Researcher: The target is a DUF4232 domain-containing protein from Saccharopolyspora.

Target sequence: MVVNRHIGTRILQTSAGLLAAGALAGSALPAHAQDAPQPRDPRCHTSQLSGSMSRVDAGAGQRYADLTLTNSSGAYCTLYGYGGMQLVDDAGNPLPTEVTRTDNPGPTLIGLDPGESASASLHWTAVPHEGEGYPCQPTATGLEVIPPDETDWLPVAWTGGAVCGGGAIDESAYHQG

Starting minibinder: MKKIKRLLAKLKYYSLDGKLLFERDSWFYFADEKYEPTDEQLIEFAKKRAKRHGITDYDVEILVEEER

This is the structural model for those sequences.
């Protein structure tokens, strides 16, 4: 079932110079128990994660890569499910992007100690669909990623080249291994 | 494990005199209703987008499509 709602608001500039205080992760945290991650464990927030793209595997117009989120904070946190994605150009302008979830793999609860990572398997095509030119769209240089359960994005360099089909990307759930 | 739900936010930014400046779609996935983005969180997200894009005075329209 799809539910639609509409939010409209006017934003006027206010002079609020809030400095984002850099958190220094100074202390080694004790390792959590070796038990499986628990649903009430703290989830990874966007500010705790950094993202990267794997080498792109290519063949017959098909493209595959892993999108990896790494816990770059000093605290254990968990991930569960899928992330949002938006292809962007050099200036940060949005490019067409259409994300489809796959179940290969589906969601599992992932625990990340500091420095650990989880990946989503990505698939797209570099073959123009009917009605597309060549190149099929402006080439993305960046990807804005919204982690599971989060409402903020983190930047990732996009090294995957053209994404045809109007920016169509298949995305697995985040997984380890 | 719980079924993952999706919220699609379609953002449209207008100048104060009504000219469309740019549009952006954003996907949010969440496993629990307590993590569903609130209107306030979506507005803050939209303000961050505008700041990234160098816009200071605007109207933003957010069309939300939820999968239940």
């Amino acid at each position: 079932m799809v539910v639609n709602r509409h939010i409209g608001t006017r934003i006027l500039q206010t002079s609020a110079g809030l400095l984002a205080a850099g958190a220094l992760a100074g202390s080694a945290l004790p390792a959590h128990a070796q038990d499986a991650p628990q649903p009430r464990d703290p989830r990874c927030h966007t500010s705790q994660l950094s993202g990267s793209m794997s080498r792109v595997d290519a063949g017959a117009g098909q493209r595959y890569a892993d999108l990896t989120l790494t816990n770059s904070s000093g605290a254990y946190c968990t991930l569960y499910g899928y992330g949002g994605m938006q292809l962007v150009d050099d200036a940060g302008n949005p490019l067409p992007t259409e994300v489809t979830r796959t179940d290969n793999p589906g969601p599992t609860l992932i625990g990340l100690d500091p420095g650990e990572s989880a990946s989503a398997s990505l698939h797209w095509t570099a073959v123009p669909h009917e009605g597309e030119g060549y190149p099929c769209q402006p080439t993305a240089t960046g990807l804005e990623v919204i982690p599971p359960d989060e409402t903020d994005w983190l930047p990732v360099a996009w090294t995957g080249g053209a994404v045809c089909g109007g920016g169509a990307i298949d995305e697995s759930a985040y997984h380890q291994g | 494990m719980k079924k993952i739900k999706r919220l699609l936010a379609k953002l449209k930014y207008y100048s104060l005199d009504g000219k469309l400046l740019f549009e952006r779609d954003s996907w949010f996935y969440f496993a629990d209703e307590k993590y569903e983005p609130t209107d306030e969180q979506l507005i803050e997200f939209a303000k961050k987008r505008a700041k990234r894009h160098g816009i200071t005075d605007y109207d933003v329209e957010i069309l939300v499509e939820e999968e239940r």

Modeller: Every structure and outcome here is computed, not measured, with each effect drawn from comparing predicted interfaces.

Researcher: The first mutant has Ala31Ser and Asp59Tyr. The binder's loop residue Ala31 touches target Tyr80 and Asp149, while its strand residue Asp59 salt-bridges target Arg10. Gain or loss?

Modeller: A large predicted gain, making this the running best. Ser31 adds a hydrogen bond to target Asp149, and Tyr59 lies across target Gly8, Thr9 and Arg10. Either could be responsible.

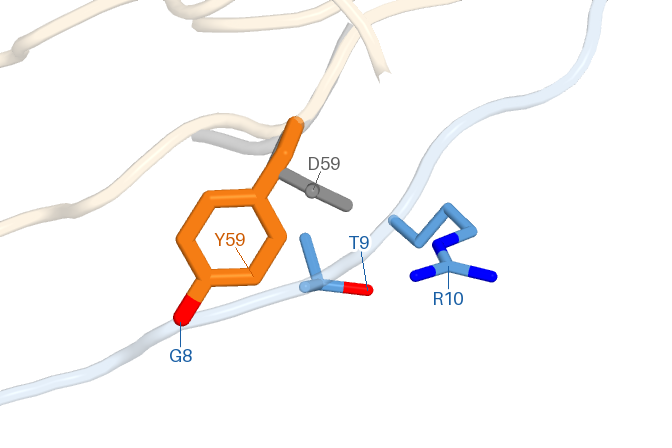
Asp59Tyr beside target Gly8, Thr9 and Arg10, with the old side chain gray, the new orange and target residues blue. Dashes in these pictures mark polar contacts in a single prediction; the text goes by what most predictions agree on, which may be fewer bonds.

Researcher: Do Leu16Ile, Glu65Lys and Glu67Phe weaken the interaction? Leu16 touches target Arg10 and Leu12, Glu65 meets target Val2, and Glu67 salt-bridges target Arg101.

Modeller: Yes, severely, in the prediction. No reliable binding arrangement emerges, so there are no contacts to explain why.

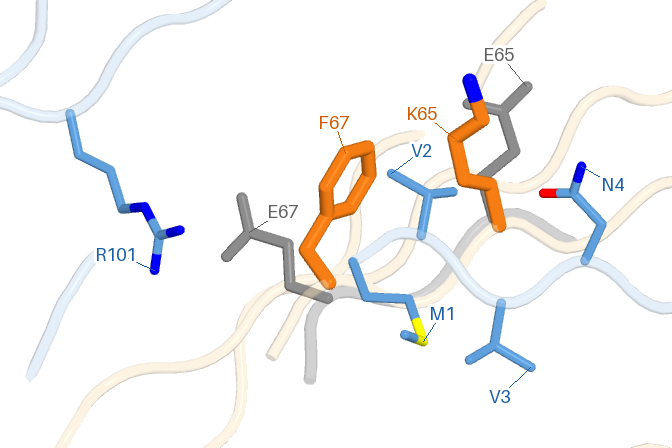
Glu65Lys and Glu67Phe overlaid on the earlier pose, near target Val2 and Arg101.

Researcher: Tighter or looser with Phe28Ile, Glu36Asp and Glu65Asp? Phe28 rests on target Ile146 and Thr151, Glu36 grazes target Arg5, and Glu65 meets target Val2.

Modeller: Much looser, as modelled, with no dependable pose. Aspartate suits strands poorly and isoleucine offers less surface than phenylalanine, but neither effect is isolated.

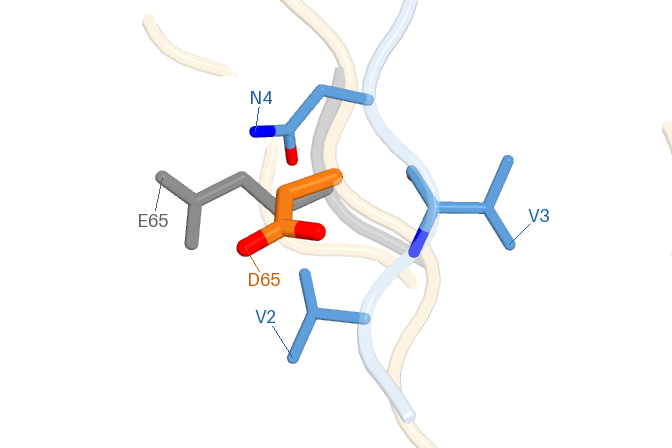
Glu65Asp overlaid on the earlier pose, near target Val2, Val3 and Asn4.

Researcher: Do Glu66Tyr and Glu67Gln help or harm? Glu66 pairs backbones with target Val3 and salt-bridges target Arg5; Glu67 bridges target Arg101.

Modeller: They are predicted to harm greatly. Tyr66 touches target Val3 and hydrogen-bonds to target Arg5, but the backbone pairing and both bridges disappear. The end of the binder's last strand may be loosening.

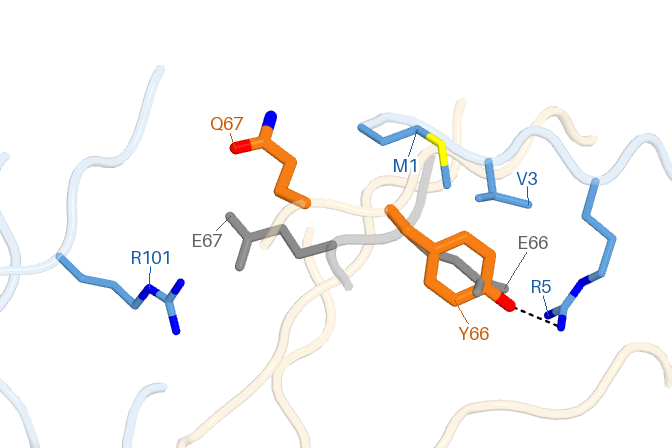
Glu66Tyr and Glu67Gln near target Val3, Arg5 and Arg101.

Researcher: What's the verdict on Arg52Met with Glu66Asp? Arg52, in the helix, leans on target Trp153, and Glu66 holds target Val3 and Arg5.

Modeller: Strongly unfavorable, by prediction, and the binder cannot be placed with confidence. Keeping the negative charge at 66 is not enough to preserve this mutant.

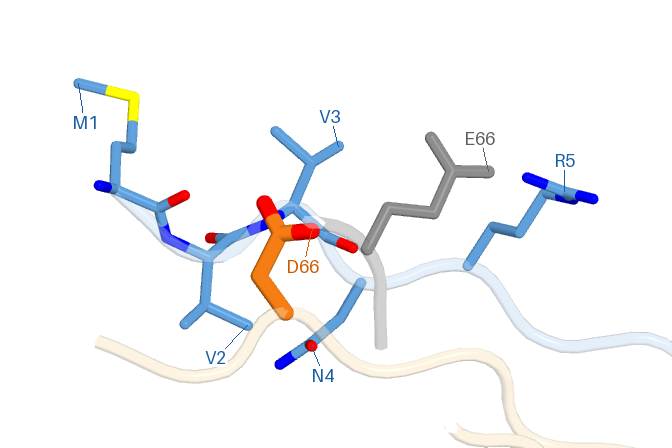
Glu66Asp overlaid on the earlier pose, near target Val3 and Arg5.

Researcher: Are Lys5Arg, Phe45Gln and Arg68Phe a gain or a loss? Lys5 brushes target Arg101, the helix's Phe45 contacts target Ile146 and Trp153, and terminal Arg68 lies against target Met1 and Val3.

Modeller: A large computed loss, with no trustworthy pose. Polar glutamine plausibly suits that hydrophobic patch poorly, though the other substitutions may contribute.

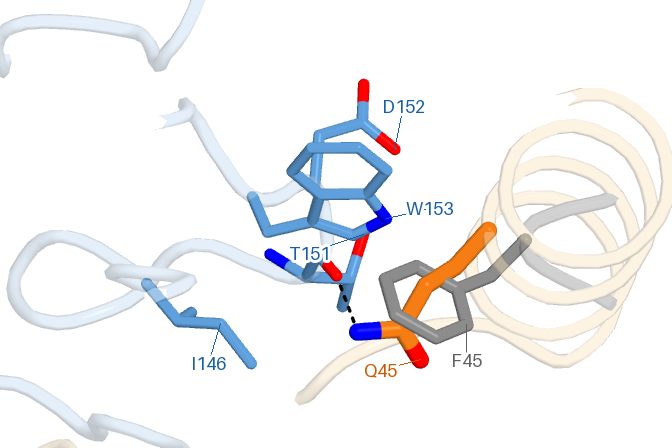
Phe45Gln near target Ile146 and Trp153.

Researcher: Do Arg24Met, Tyr59Lys and Glu67Val weaken the interaction? Arg24, in the second strand, touches target Pro94, Tyr59 covers target Gly8 to Arg10, and Glu67 bridges target Arg101.

Modeller: No, the predicted interaction tightens, and this becomes the running best. Met24 reaches both target Gln86 and Pro94, while Lys59 and Val67 make no lasting contact. Methionine's nonpolar packing may compensate; evidently the design can manage without Tyr59 or that bridge.

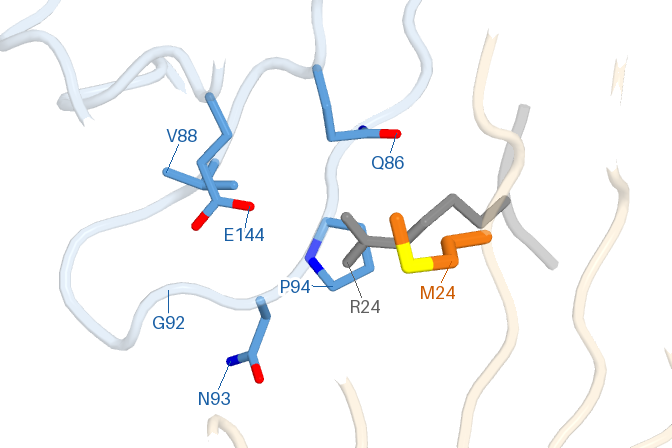
Arg24Met near target Gln86 and Pro94.

Researcher: Tighter or looser with Ile4Val and Arg6Glu, in the first strand? Ile4 sits against target Tyr80, Gly81, Tyr82 and Pro107. Arg6 hydrogen-bonds to target Val99's backbone and presses against target Arg101.

Modeller: Tighter, as modelled, so both carry forward. Val4 keeps that packing except at Gly81, and Glu6 only skims target Val99 and Arg101. Removing a positive charge beside an arginine probably relieves repulsion, though its share is uncertain.

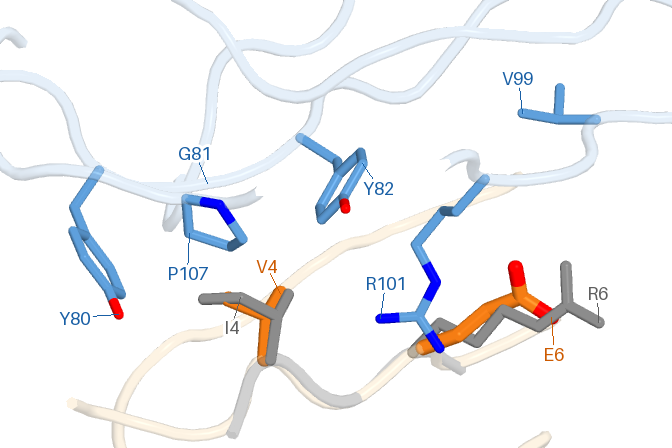
Ile4Val and Arg6Glu near target Tyr80, Tyr82, Val99 and Arg101.

Researcher: Do Lys5Arg, Ser31Lys and Asp32Asn help or harm? Lys5 grazes target Arg101, Ser31 hydrogen-bonds to target Asp149, and Asp32 brushes that same aspartate.

Modeller: The prediction is severe harm. The binder shifts, Lys31 lacks serine's side-chain bond, and Val4 leaves target Tyr80 and Tyr82. Arg5 loses touch, while Asn32 stays marginal. Lysine may be too long here, despite its complementary charge.

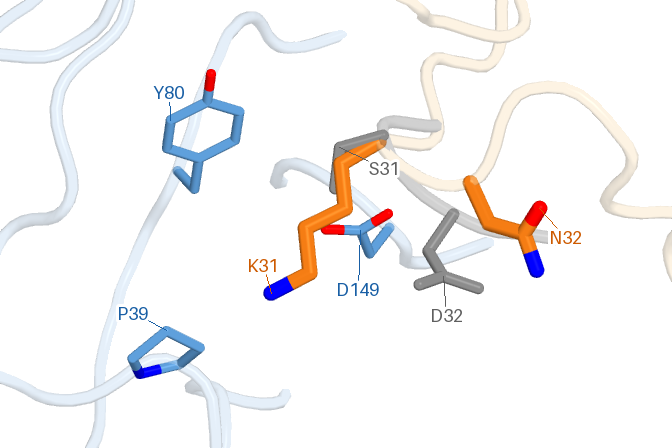
Ser31Lys and Asp32Asn near target Tyr80 and Asp149, with the old binder overlaid on the new pose.

Researcher: The verdict on Glu6Leu with Trp27Phe? Glu6 skims target Val99 and Arg101. Trp27, in the second strand, hydrogen-bonds to target Thr97's backbone and rests on target Glu98 and Val99.

Modeller: Unfavorable: much weaker predicted binding. Both new residues make only glancing contacts. Phenylalanine lacks tryptophan's ring NH, so the missing hydrogen bond is a likely contributor.

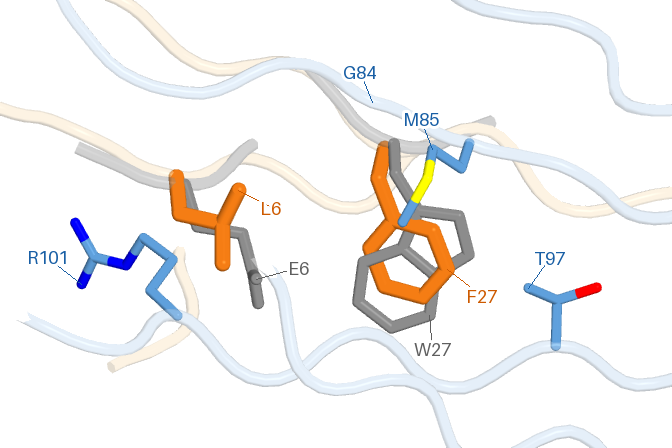
Trp27Phe and Glu6Leu near target Thr97 and Arg101, with the old binder overlaid on the new pose.

Researcher: Gain or loss for Glu66Val, Val67Glu and Arg68Gln? Glu66 now has no stable contact, Val67 grazes target Arg101, and Arg68 sits near that like charge.

Modeller: A predicted gain, and the new running best. Val66 pairs backbones with target Val3, Glu67 bridges target Arg101 again, and Gln68 pairs with target Met1 while touching Val3. Strand-favoring valine and better-matched charges may together secure the strand's end.

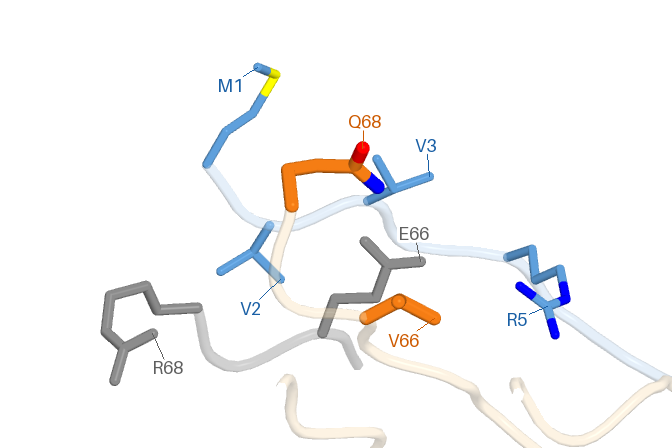
Arg68Gln and Glu66Val near target Met1 and Val3, with the old binder overlaid on the new pose.

Researcher: Do Phe28Tyr, Lys47Ser and Gln68Phe weaken the interaction? Phe28 contacts target Ile146 and Thr151, Lys47 has no regular partner, and Gln68 holds target Met1 and Val3.

Modeller: Yes, sharply, as computed. Tyr28 keeps its partners and Ser47 has none, but Phe68 releases target Met1, and the binder's Phe45 leaves target Ile146. Either loss could matter.

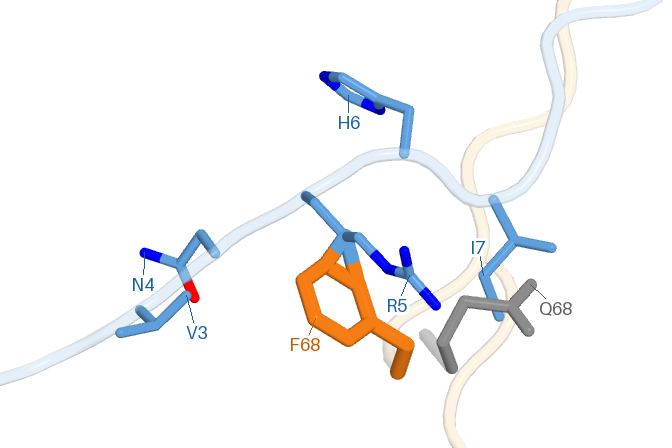
Gln68Phe near target Val3, with the old binder overlaid on the new pose.

Researcher: Tighter or looser with Val64Leu and Val66Gly? These valines pair backbones with target Arg5 and Val3 respectively, and Val64 also touches target Ile7.

Modeller: Far looser, in the prediction. Leu64 pairs with target Arg10 instead, and Gly66 detaches. The strand slips out of register, perhaps because both replacements favor strands less than valine does.

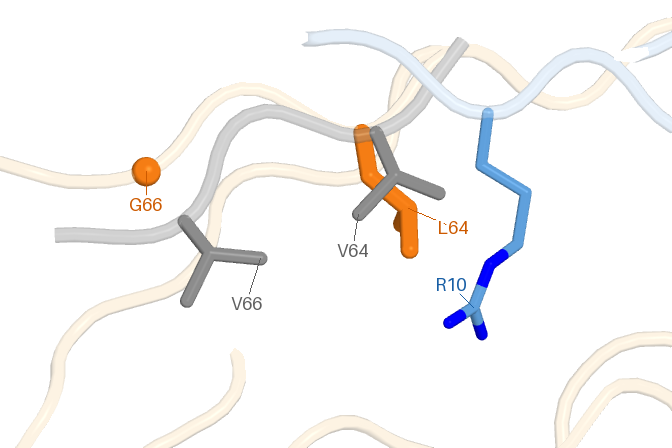
Val64Leu and Val66Gly with target Arg10, the old binder overlaid on the new pose.

Researcher: Do Glu6Trp and Tyr29Leu help or harm? Glu6 skims target Val99 and Arg101. Tyr29, in the second strand, covers target Tyr82, Gly83, Gly84, Val99 and Arg101, and pairs backbones with target Asp149.

Modeller: They harm predicted binding. Leu29 keeps the backbone bond but misses target Gly84 and Val99, and Trp6 merely grazes target Arg101. A flat ring probably covers this glycine-lined surface better.

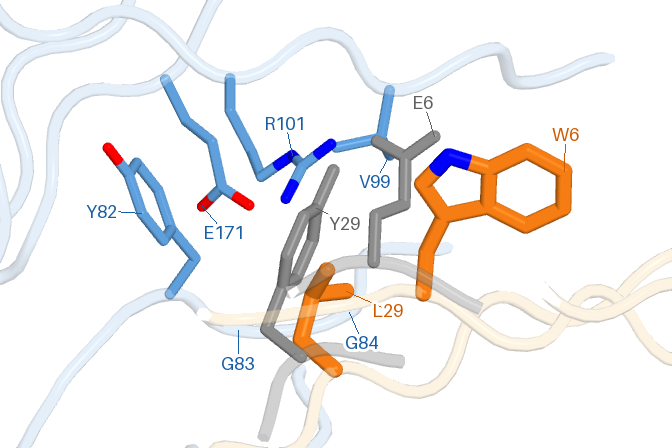
Tyr29Leu and Glu6Trp near target Gly84, Val99 and Arg101.

Researcher: The verdict on Trp27Glu, Tyr35Lys and Val66Glu? Trp27 holds target Thr97 to Val99, the loop's Tyr35 touches target Arg43 and Asp149, and Val66 pairs with target Val3.

Modeller: Very unfavorable, as modelled. The binder moves, and none of the replacements keeps a steady contact. Flexible charged side chains presumably cannot replace the rings' packing.

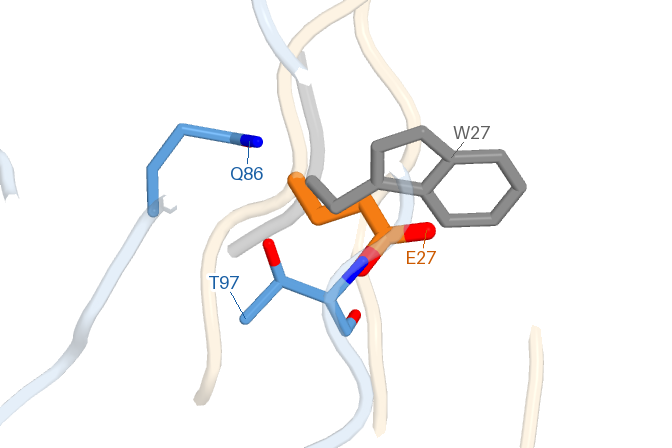
Trp27Glu near target Gln86 and Thr97, with the old binder overlaid on the new pose.

Researcher: Gain or loss for Val4Asp with Glu67Met? Val4 nestles against target Tyr80, Tyr82 and Pro107, and Glu67 bridges target Arg101.

Modeller: A large predicted loss. Asp4 hydrogen-bonds to target Tyr82's backbone but abandons Tyr80 and Pro107, and Met67 gives up the bridge. A charge likely fits poorly among those rings.

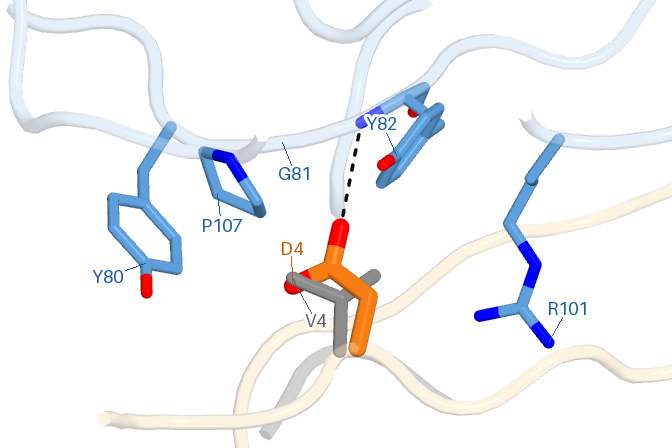
Val4Asp near target Tyr80, Tyr82 and Pro107.

Researcher: Which design is best overall?

Modeller: The running best, confidently placed and predicted to bind far better than the start. It carries Ile4Val, Arg6Glu, Arg24Met, Ala31Ser, Asp59Lys, Glu66Val and Arg68Gln.

Final sequence: MKKVKELLAKLKYYSLDGKLLFEMDSWFYFSDEKYEPTDEQLIEFAKKRAKRHGITDYKVEILVEVEQ

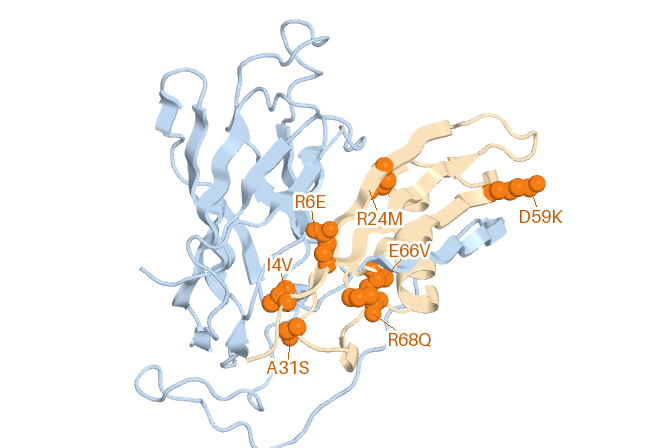
The whole final complex, target pale blue and binder pale orange, with side chains that differ from the start as orange spheres.

Researcher: What does this target want from a binder?

Modeller: Substitutions came in groups, so single-position preferences are inferences. The predictions favor a binder strand paired along target Met1 to Ile7, with valines at 64 and 66, glutamine at 68, and Glu67 facing target Arg101.

They also favor a branched hydrophobe at binder position 4 against target Tyr80, Tyr82 and Pro107, methionine at 24 on target Pro94, and a small hydrogen-bond donor at 31 for target Asp149. Binder aromatics supply broad packing: Trp27 on target Thr97 to Val99, Tyr29 over target Gly83 and Gly84, and Phe28 and Phe45 around target Ile146, with Phe45 also reaching target Trp153.

They disfavor arginine at binder positions 6 and 68 near target Arg101, charge at 4, glycine in the pairing strand, and shrinking those aromatic side chains.